The surface covered by this binder was a patch on GDP-mannose pyrophosphatase from Hahellaceae, made up of a loop with an exposed tryptophan, one face of a helix and a neighboring strand. It was rich in acidic side chains, with an arginine and a few greasy ones among them. The binder was a helical miniprotein of 63 residues. All the structures and binding outcomes here came from computer prediction, and none was measured in the lab.

The target sequence: MSDSPEINPWRTLSSNQVYVNPWIQVEHREVIAPTGKPGIYGVVHMKNKAVGIVPVDDEGHTWLVGQYRYATECYSWEIPMGGAPHDEWTADAARRELQEETGLIADELSELMRLHTSNCVTDEQGVVYVARMLTQVGWNPDETEELKVRRLPLQEAVSMALSGAITDAISVAALLKIALQHPEWLTQSEQG

The starting binder: MKLDPEEQREFKRLLRKYIGEGVLSFRRLEAAIKEHGTQEELDILKRYLEKYFPAFYNRHIKR

Predicted structure:
């Protein structure tokens, strides 16, 4: 038994790659669990960080991106999001992905949160930025990726997260955190 | 476009030197370098933005 909760109580006896493609690597590991019992552990390594962006303009509006998600077999409304190679600065990736998916550029970015998306199975890291001082650069990049883009009141996006109309975990966490930190942004479009 | 790690590190050094790592603003960085920095530092910023963020560069930086 570990003397401290910060010290890793797991032992890895062996690790074998059982699948790889351009986006993920899956390992089968033989381990000793914290209880001292031998066991197995499957780990999914993501080759990219997940980078999300919540754009919020001066009218209290945000943008969501809609697309059909192959893995979950459903249409999904999400904050703008993309992958960043581990050697790319996530702030640069955020600006790139925002423009690619919505046509927006932002002068100001600030980090909203860092998170693990499903820490029992994957080491995927997520980073979310808030983007302010937005400019639409007059093109529609969603036509090349078959994305839909929707500008809507931030309060409506938050309501979608609350109701389960949005089910992407990063999107839900980001929208709810913004609602708690910036309640004034939720009322701007209704009050003016 | 493939990010050059050396260009990224150089750009991050300018950010850290002039505006820190809180709110990341290209225009504030440009203003700070114009006021307190060198022409070479300004050229580094402009080349980075032109290469990696050309829409921002053309809209807000290039005259």
């Amino acid at each position: 038994m570990s003397d401290s909760p910060e010290i890793n109580p797991w032992r890895t006896l062996s690790s074998n790659q059982v699948y790889v493609n351009p986006w993920i690597q899956v390992e089968h590991r033989e381990v000793i669990a914290p209880t001292g019992k031998p066991g197995i552990y499957g780990v999914v390594h993501m080759k990219n960080k997940a980078v999300g962006i919540v754009p919020v303009d001066d009218e209290g509006h945000t943008w969501l991106v809609g697309q059909y998600r192959y893995a979950t077999e459903c249409y999904s409304w999400e904050i703008p999001m993309g992958g960043a190679p581990h050697d790319e600065w996530t702030a640069d990736a955020a600006r790139r992905e925002l423009q690619e998916e919505t046509g927006l550029i932002a002068d100001e970015l600030s980090e909203l949160m860092r998170l693990h998306t499903s820490n029992c199975v994957t080491d995927e890291q997520g980073v979310v930025y808030v983007a302010r001082m937005l400019t639409q650069v007059g093109w529609n990049p969603d036509e090349t990726e078959e994305l839909k883009v929707r500008r809507l009141p931030l309060q409506e996006a938050v309501s979608m997260a609350l109701s389960g109309a949005i089910t992407d975990a990063i999107s839900v966490a980001a929208l709810l955190k913004i609602a708690l930190q910036h309640p004034e942004w939720l009322t701007q479009s209704e009050q003016g | 476009m493939k990010l050059d790690p050396e260009e990224q590190r150089e750009f991050k050094r300018l950010l850290r030197k002039y505006i820190g790592e809180g709110v990341l603003s290209f225009r504030r960085l440009e203003a700070a370098i114009k006021e307190h920095g060198t022409q070479e530092e300004l050229d580094i910023l402009k080349r980075y933005l032109e290469k990696y963020f050309p829409a921002f560069y053309n809209r807000h930086i290039k005259r």

In the starting model, the binder's first helix gathered around the target's W89. The loop after it and the start of the second helix ran along the target's strand at D107 to L109, while the third and fourth helices reached the target's D92, I105 and T135. Each new design was made from the best one so far, called the template, and compared with it.

The binder with L3Q was predicted to be a hit comparable to the template. Near the binder's N-terminus, L3 had rested against the target's E88. Glutamine went to the target's D92 instead and formed a hydrogen bond. Swapping a greasy contact for a polar one apparently made an even trade, and the starting design remained the template.

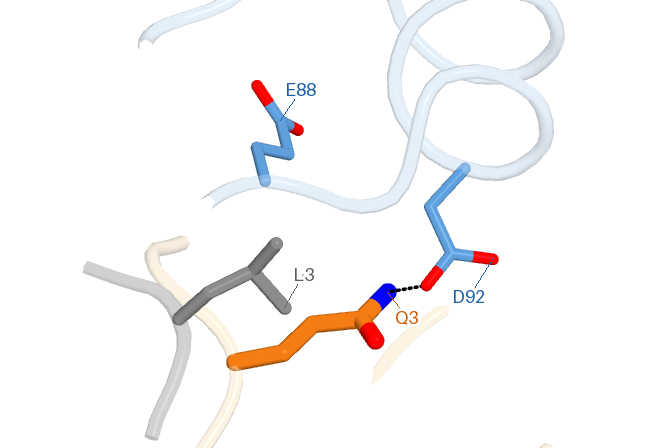
L3Q near the target's E88 and D92, with the old side chain in gray, the new one in orange and target residues in blue. Only one of the repeated predictions is pictured each time, with dashes for its possible hydrogen bonds; only those that persist from model to model count as bonds in the text.

Following F26L, the complex showed severely impaired binding in the prediction. At the start of the binder's second helix, F26 had laid its ring against the target's R95 while its backbone bonded to the target's D107. With leucine, no reliable placement of the binder emerged. A branched aliphatic side chain may be a poor partner for arginine, having neither a flat face nor a polar group to offer it.

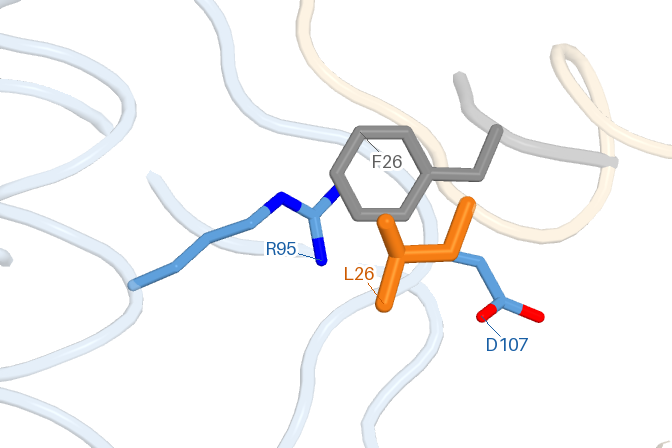
F26L with the target's R95 and D107.

Carrying S25V and R27V, the binder was expected to interact far more weakly than the template. Both original residues had engaged the target's D107, with S25 hydrogen bonding from the loop and R27 forming a salt bridge from the second helix. Valine's side chain can do neither, and the model could not settle on a bound arrangement. Leaving the aspartate without these partners was a plausible cause, though the blame could not be divided between the mutations.

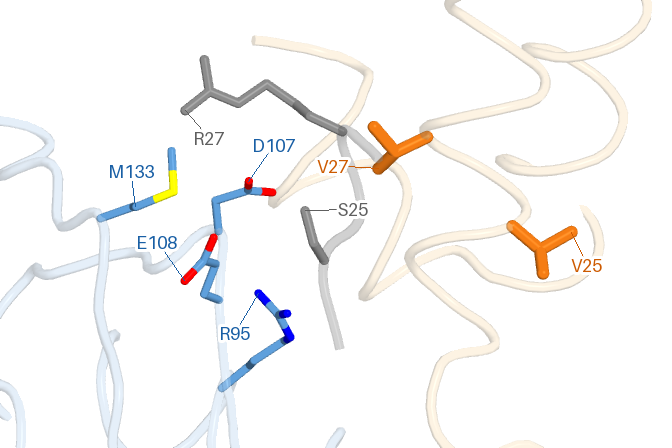
S25V and R27V laid onto the earlier design's pose, with the target's R95, D107, E108 and M133.

The variant with Q8E and V23R was predicted to be much the weaker binder. Q8, in the first helix, had touched the target's W89, and V23, in the following loop, had leaned on the target's E108. The new complex was too uncertain to read. Glutamate may have been repelled by the acidic residues around W89, or arginine may have crowded the loop.

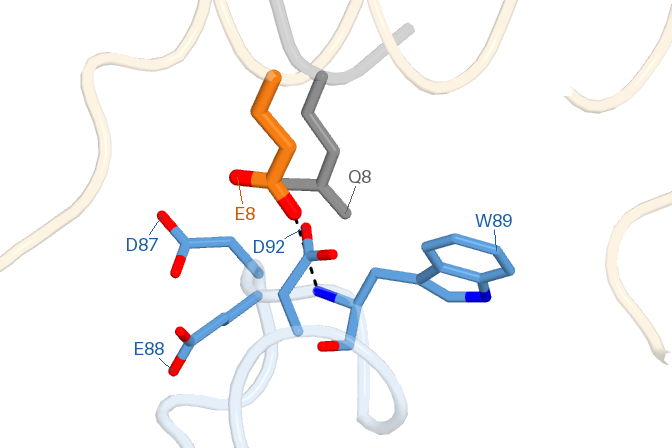
Q8E with the target's D87, E88, W89 and D92.

The computed effect of F53D on affinity was strongly detrimental. From the loop between the binder's third and fourth helices, F53 had covered the target's D92 and R95, and the mutant had no dependable binding position. Aspartate might have paired with the arginine, but it also brought a negative charge close to D92, which was probably the larger effect.

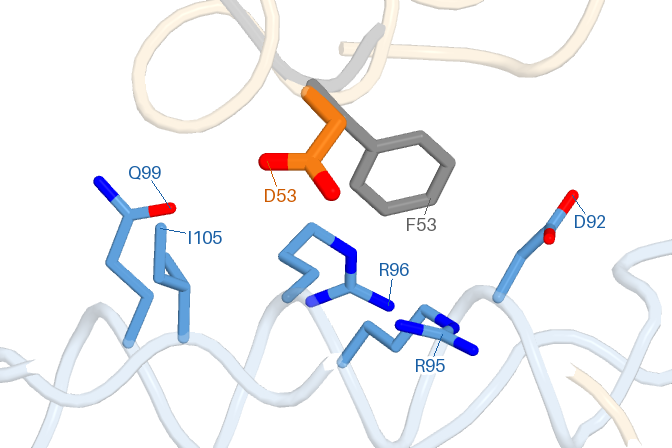
F53D laid onto the earlier design's pose, with the target's D92, R95, R96, Q99 and I105.

With L24K, the binder was predicted to be a far weaker hit than the template. L24 sat in the binder's central loop, its side chain against the target's W89 and its backbone hydrogen bonded to the target's R95 and L109. Lysine left the docking unresolved. It likely put a charge into a greasy spot beside an arginine, unsettling the backbone bonds as well.

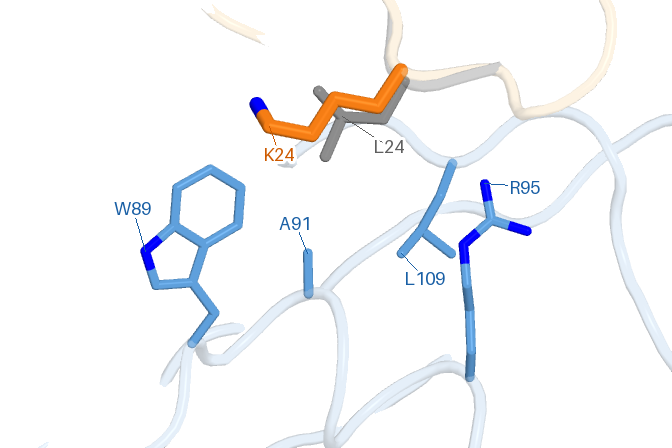
L24K with the target's W89, A91, R95 and L109.

After F56S, modelled binding was badly impaired. F56 had extended from the binder's fourth helix across the target's I105, A106 and D107. Serine is much too small and polar to cover that stretch of strand, which may be why no convincing complex formed.

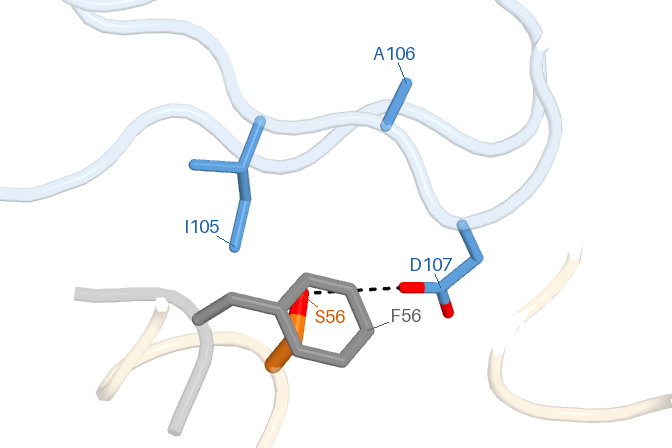
F56S with the target's I105, A106 and D107.

Carrying L3Y, the binder formed a predicted interaction far stronger than the template's. Tyrosine lay against the target's E88, as leucine had, and the binder's Q8 gained a hydrogen bond to the target's D92. A broad ring with a polar tip may suit this acidic rim and help seat the first helix, although the contacts changed little for so large a gain. This design became the template.

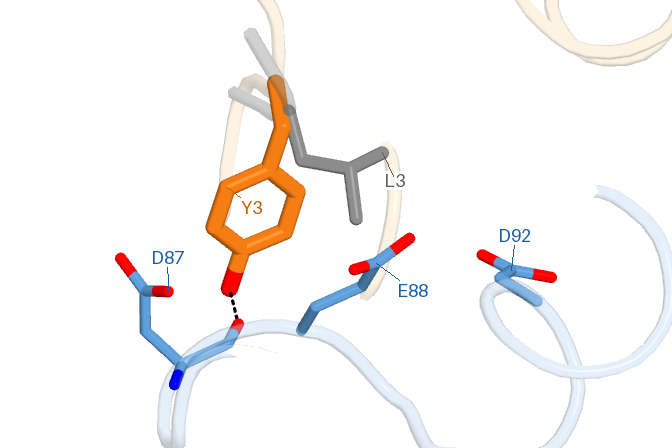
L3Y with the target's D87, E88 and D92.

Built from that new template, the Y48G variant was computed to be the weaker binder by a wide margin. Y48, in the binder's third helix, had hydrogen bonded to the target's D92. Glycine removed both hydroxyl and ring, and the binder's position became uncertain. Since glycine also tends to destabilize helices, the damage may have gone beyond the lost bond.

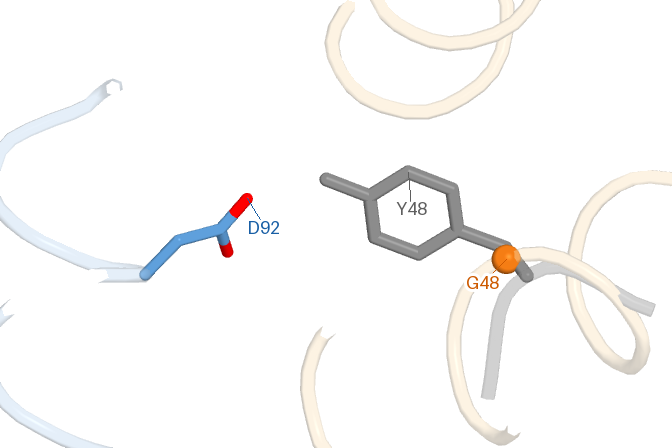
Y48G laid onto the earlier design's pose, with the target's D92.

Together, Y3R and L24V had a detrimental effect on predicted affinity. Arginine left the target's E88 for a salt bridge with the target's D92, and the binder's F53 lost touch with that aspartate. Valine kept the backbone bonds and the contact with the target's W89, but no longer nestled against the target's L109, while the binder's S25 brushed the target's E108. Either mutation could have been responsible, and the new salt bridge was not enough to carry the pair.

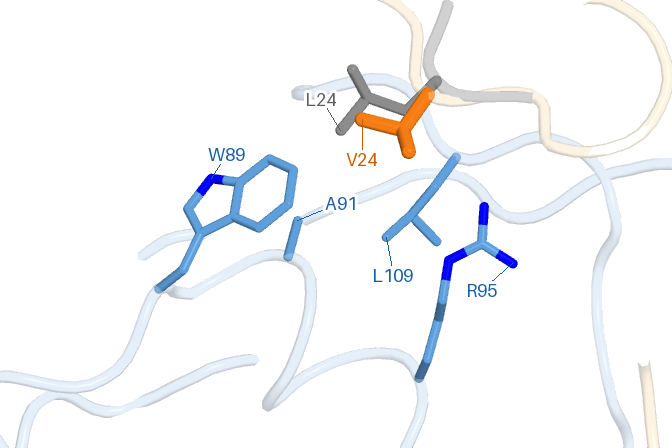
L24V with the target's W89, A91, R95 and L109.

The binder with R27F came out as a much weaker hit in the prediction. Phenylalanine kept the backbone bond to the target's D107 and reached the target's M133, but the salt bridge was gone, and the binder's F56 slipped off the target's A106. Extra hydrophobic contact seemed a poor substitute for a positive charge beside this acidic strand.

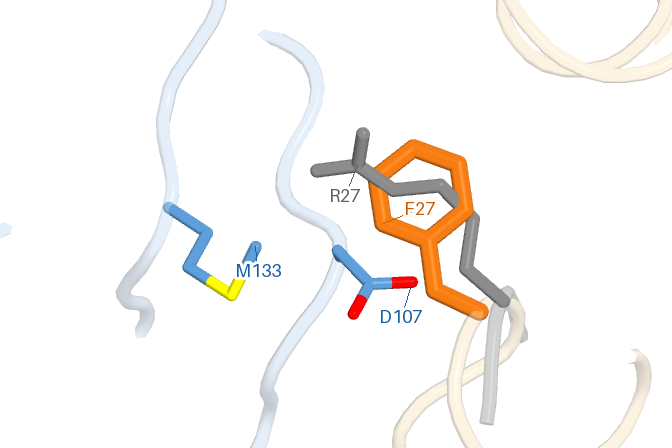
R27F with the target's D107 and M133.

Following R27D, the complex showed sharply reduced binding in the model. Where arginine had paired with the target's D107, one aspartate would now have faced another, and no trustworthy arrangement was found. Repulsion was the natural reading, consistent with the poor showing of the other designs that lacked this arginine.

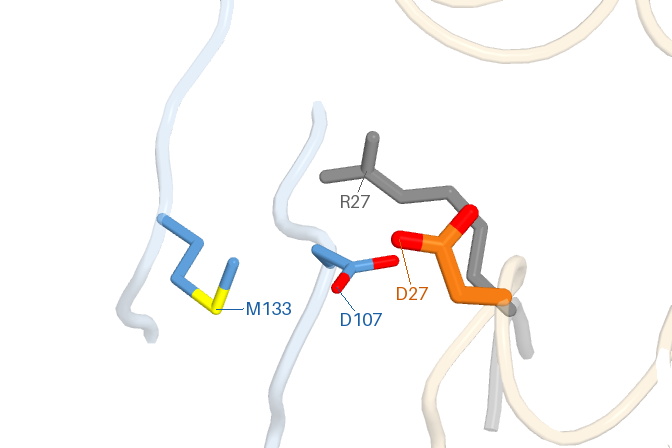
R27D with the target's D107 and M133.

With A55K, the binder's expected interaction was weaker than the template's. A55, in the fourth helix, had only grazed the target's Q99, I105 and V137. Lysine pressed against V137, and the binder's Q8 picked up a hydrogen bond to the backbone of the target's W89. These contacts did not explain the decline, though a charged side chain may have been ill suited to a spot beside valine and isoleucine.

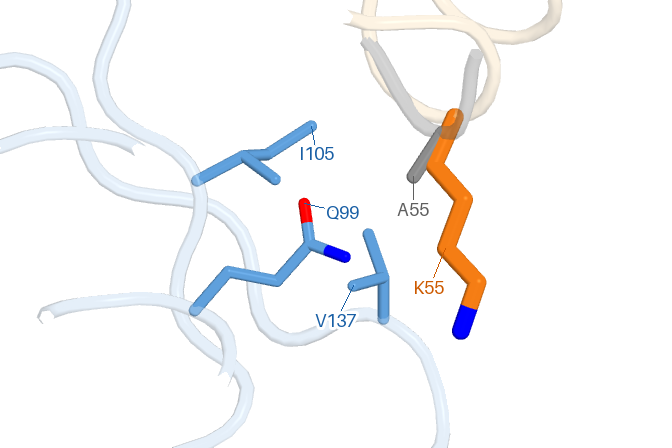
A55K with the target's Q99, I105 and V137.

The variant combining L15F and F53Q was predicted to be the stronger binder. In the first helix, F15 took over leucine's contact with the target's W89, setting one aromatic ring against another. Q53 stayed against the target's R95 but gave up the target's D92, which the binder's Y48 now leaned on, while the binder's Q8 lost its bond to that aspartate. Neither mutation was tried alone, so neither could claim the gain, but neutral glutamine was tolerated where aspartate had not been. Both were carried into the new template.

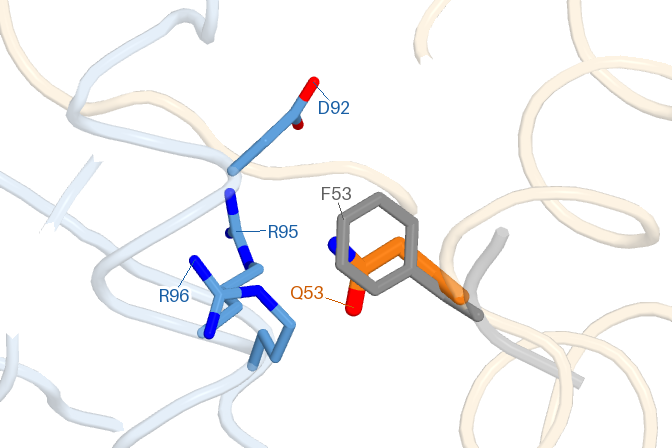
F53Q with the target's D92, R95 and R96.

The modelled effect of S25N with Y48F was a steep loss of affinity. Each removed a hydroxyl that had bonded to a target aspartate, D107 for the binder's S25 and D92 for its Y48, and the resulting complex could not be placed with any certainty. Asparagine can donate hydrogen bonds but has a different reach, and phenylalanine's ring cannot donate them. One loss or both may have mattered.

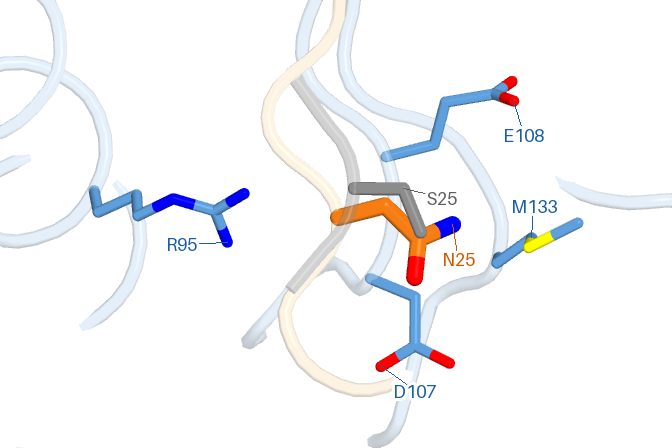
S25N with the target's R95, D107, E108 and M133.

The binder with F26Q was predicted to be a stronger hit than the template. Glutamine kept the backbone bonds to the target's D107 and still lay along the target's R95, now hydrogen bonding to it as well. Elsewhere, the binder's R59 gained contact with the target's I105, its Q53 left R95, and its H60 lost a bond to the target's T135. The amide probably gave the arginine a polar partner that leucine could not provide, and the mutation was kept.

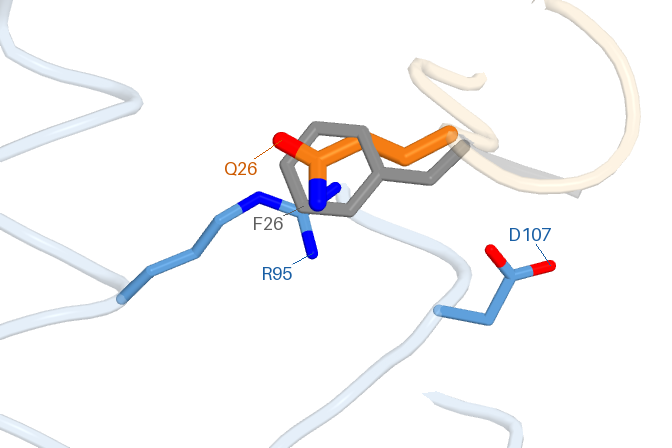
F26Q with the target's R95 and D107.

That design was the best overall. It carried L3Y, L15F, F26Q and F53Q, had a confidently modelled interface, and was predicted to bind far better than the starting design.

The final binder: MKYDPEEQREFKRLFRKYIGEGVLSQRRLEAAIKEHGTQEELDILKRYLEKYQPAFYNRHIKR

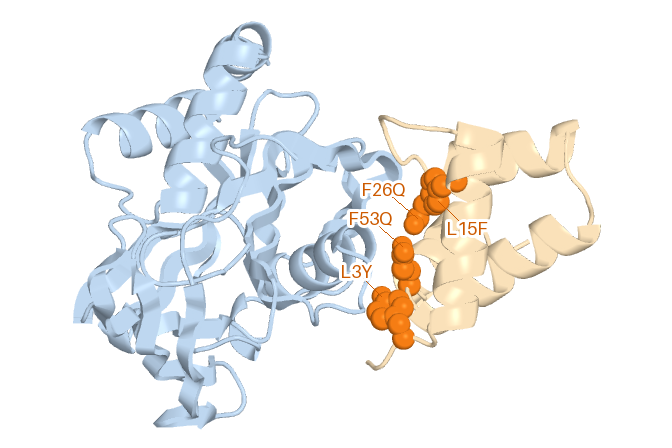
The whole final complex, with the target in pale blue, the binder in pale orange and the side chains that differ from the start as orange spheres.

For this target, the predictions favored a binder anchored by backbone hydrogen bonds from positions 24, 26 and 27 to the target's R95, D107 and L109. Around the target's W89 they favored hydrophobic side chains, with leucine at binder position 24 and phenylalanines at 11 and 15, although 11 was never varied and 15 changed only as part of a pair. The target's I105 to D107 stretch was better covered by phenylalanine at binder position 56 than by serine, and its acidic rim at E88 suited tyrosine at binder position 3.

The charged center called for well-matched partners. Glutamine at binder position 26 did best against the target's R95, with phenylalanine next and leucine far behind. The best designs kept the binder's S25 and R27 by the target's D107 and its Y48 by the target's D92, though in the final model R27 only rested against D107 and the salt bridge ran from the binder's R28 to the target's E108. The predictions argued against acidic residues at binder positions 27 and 53, lysine at 24 or 55, and giving up a polar partner of the target's aspartates for a greasy one.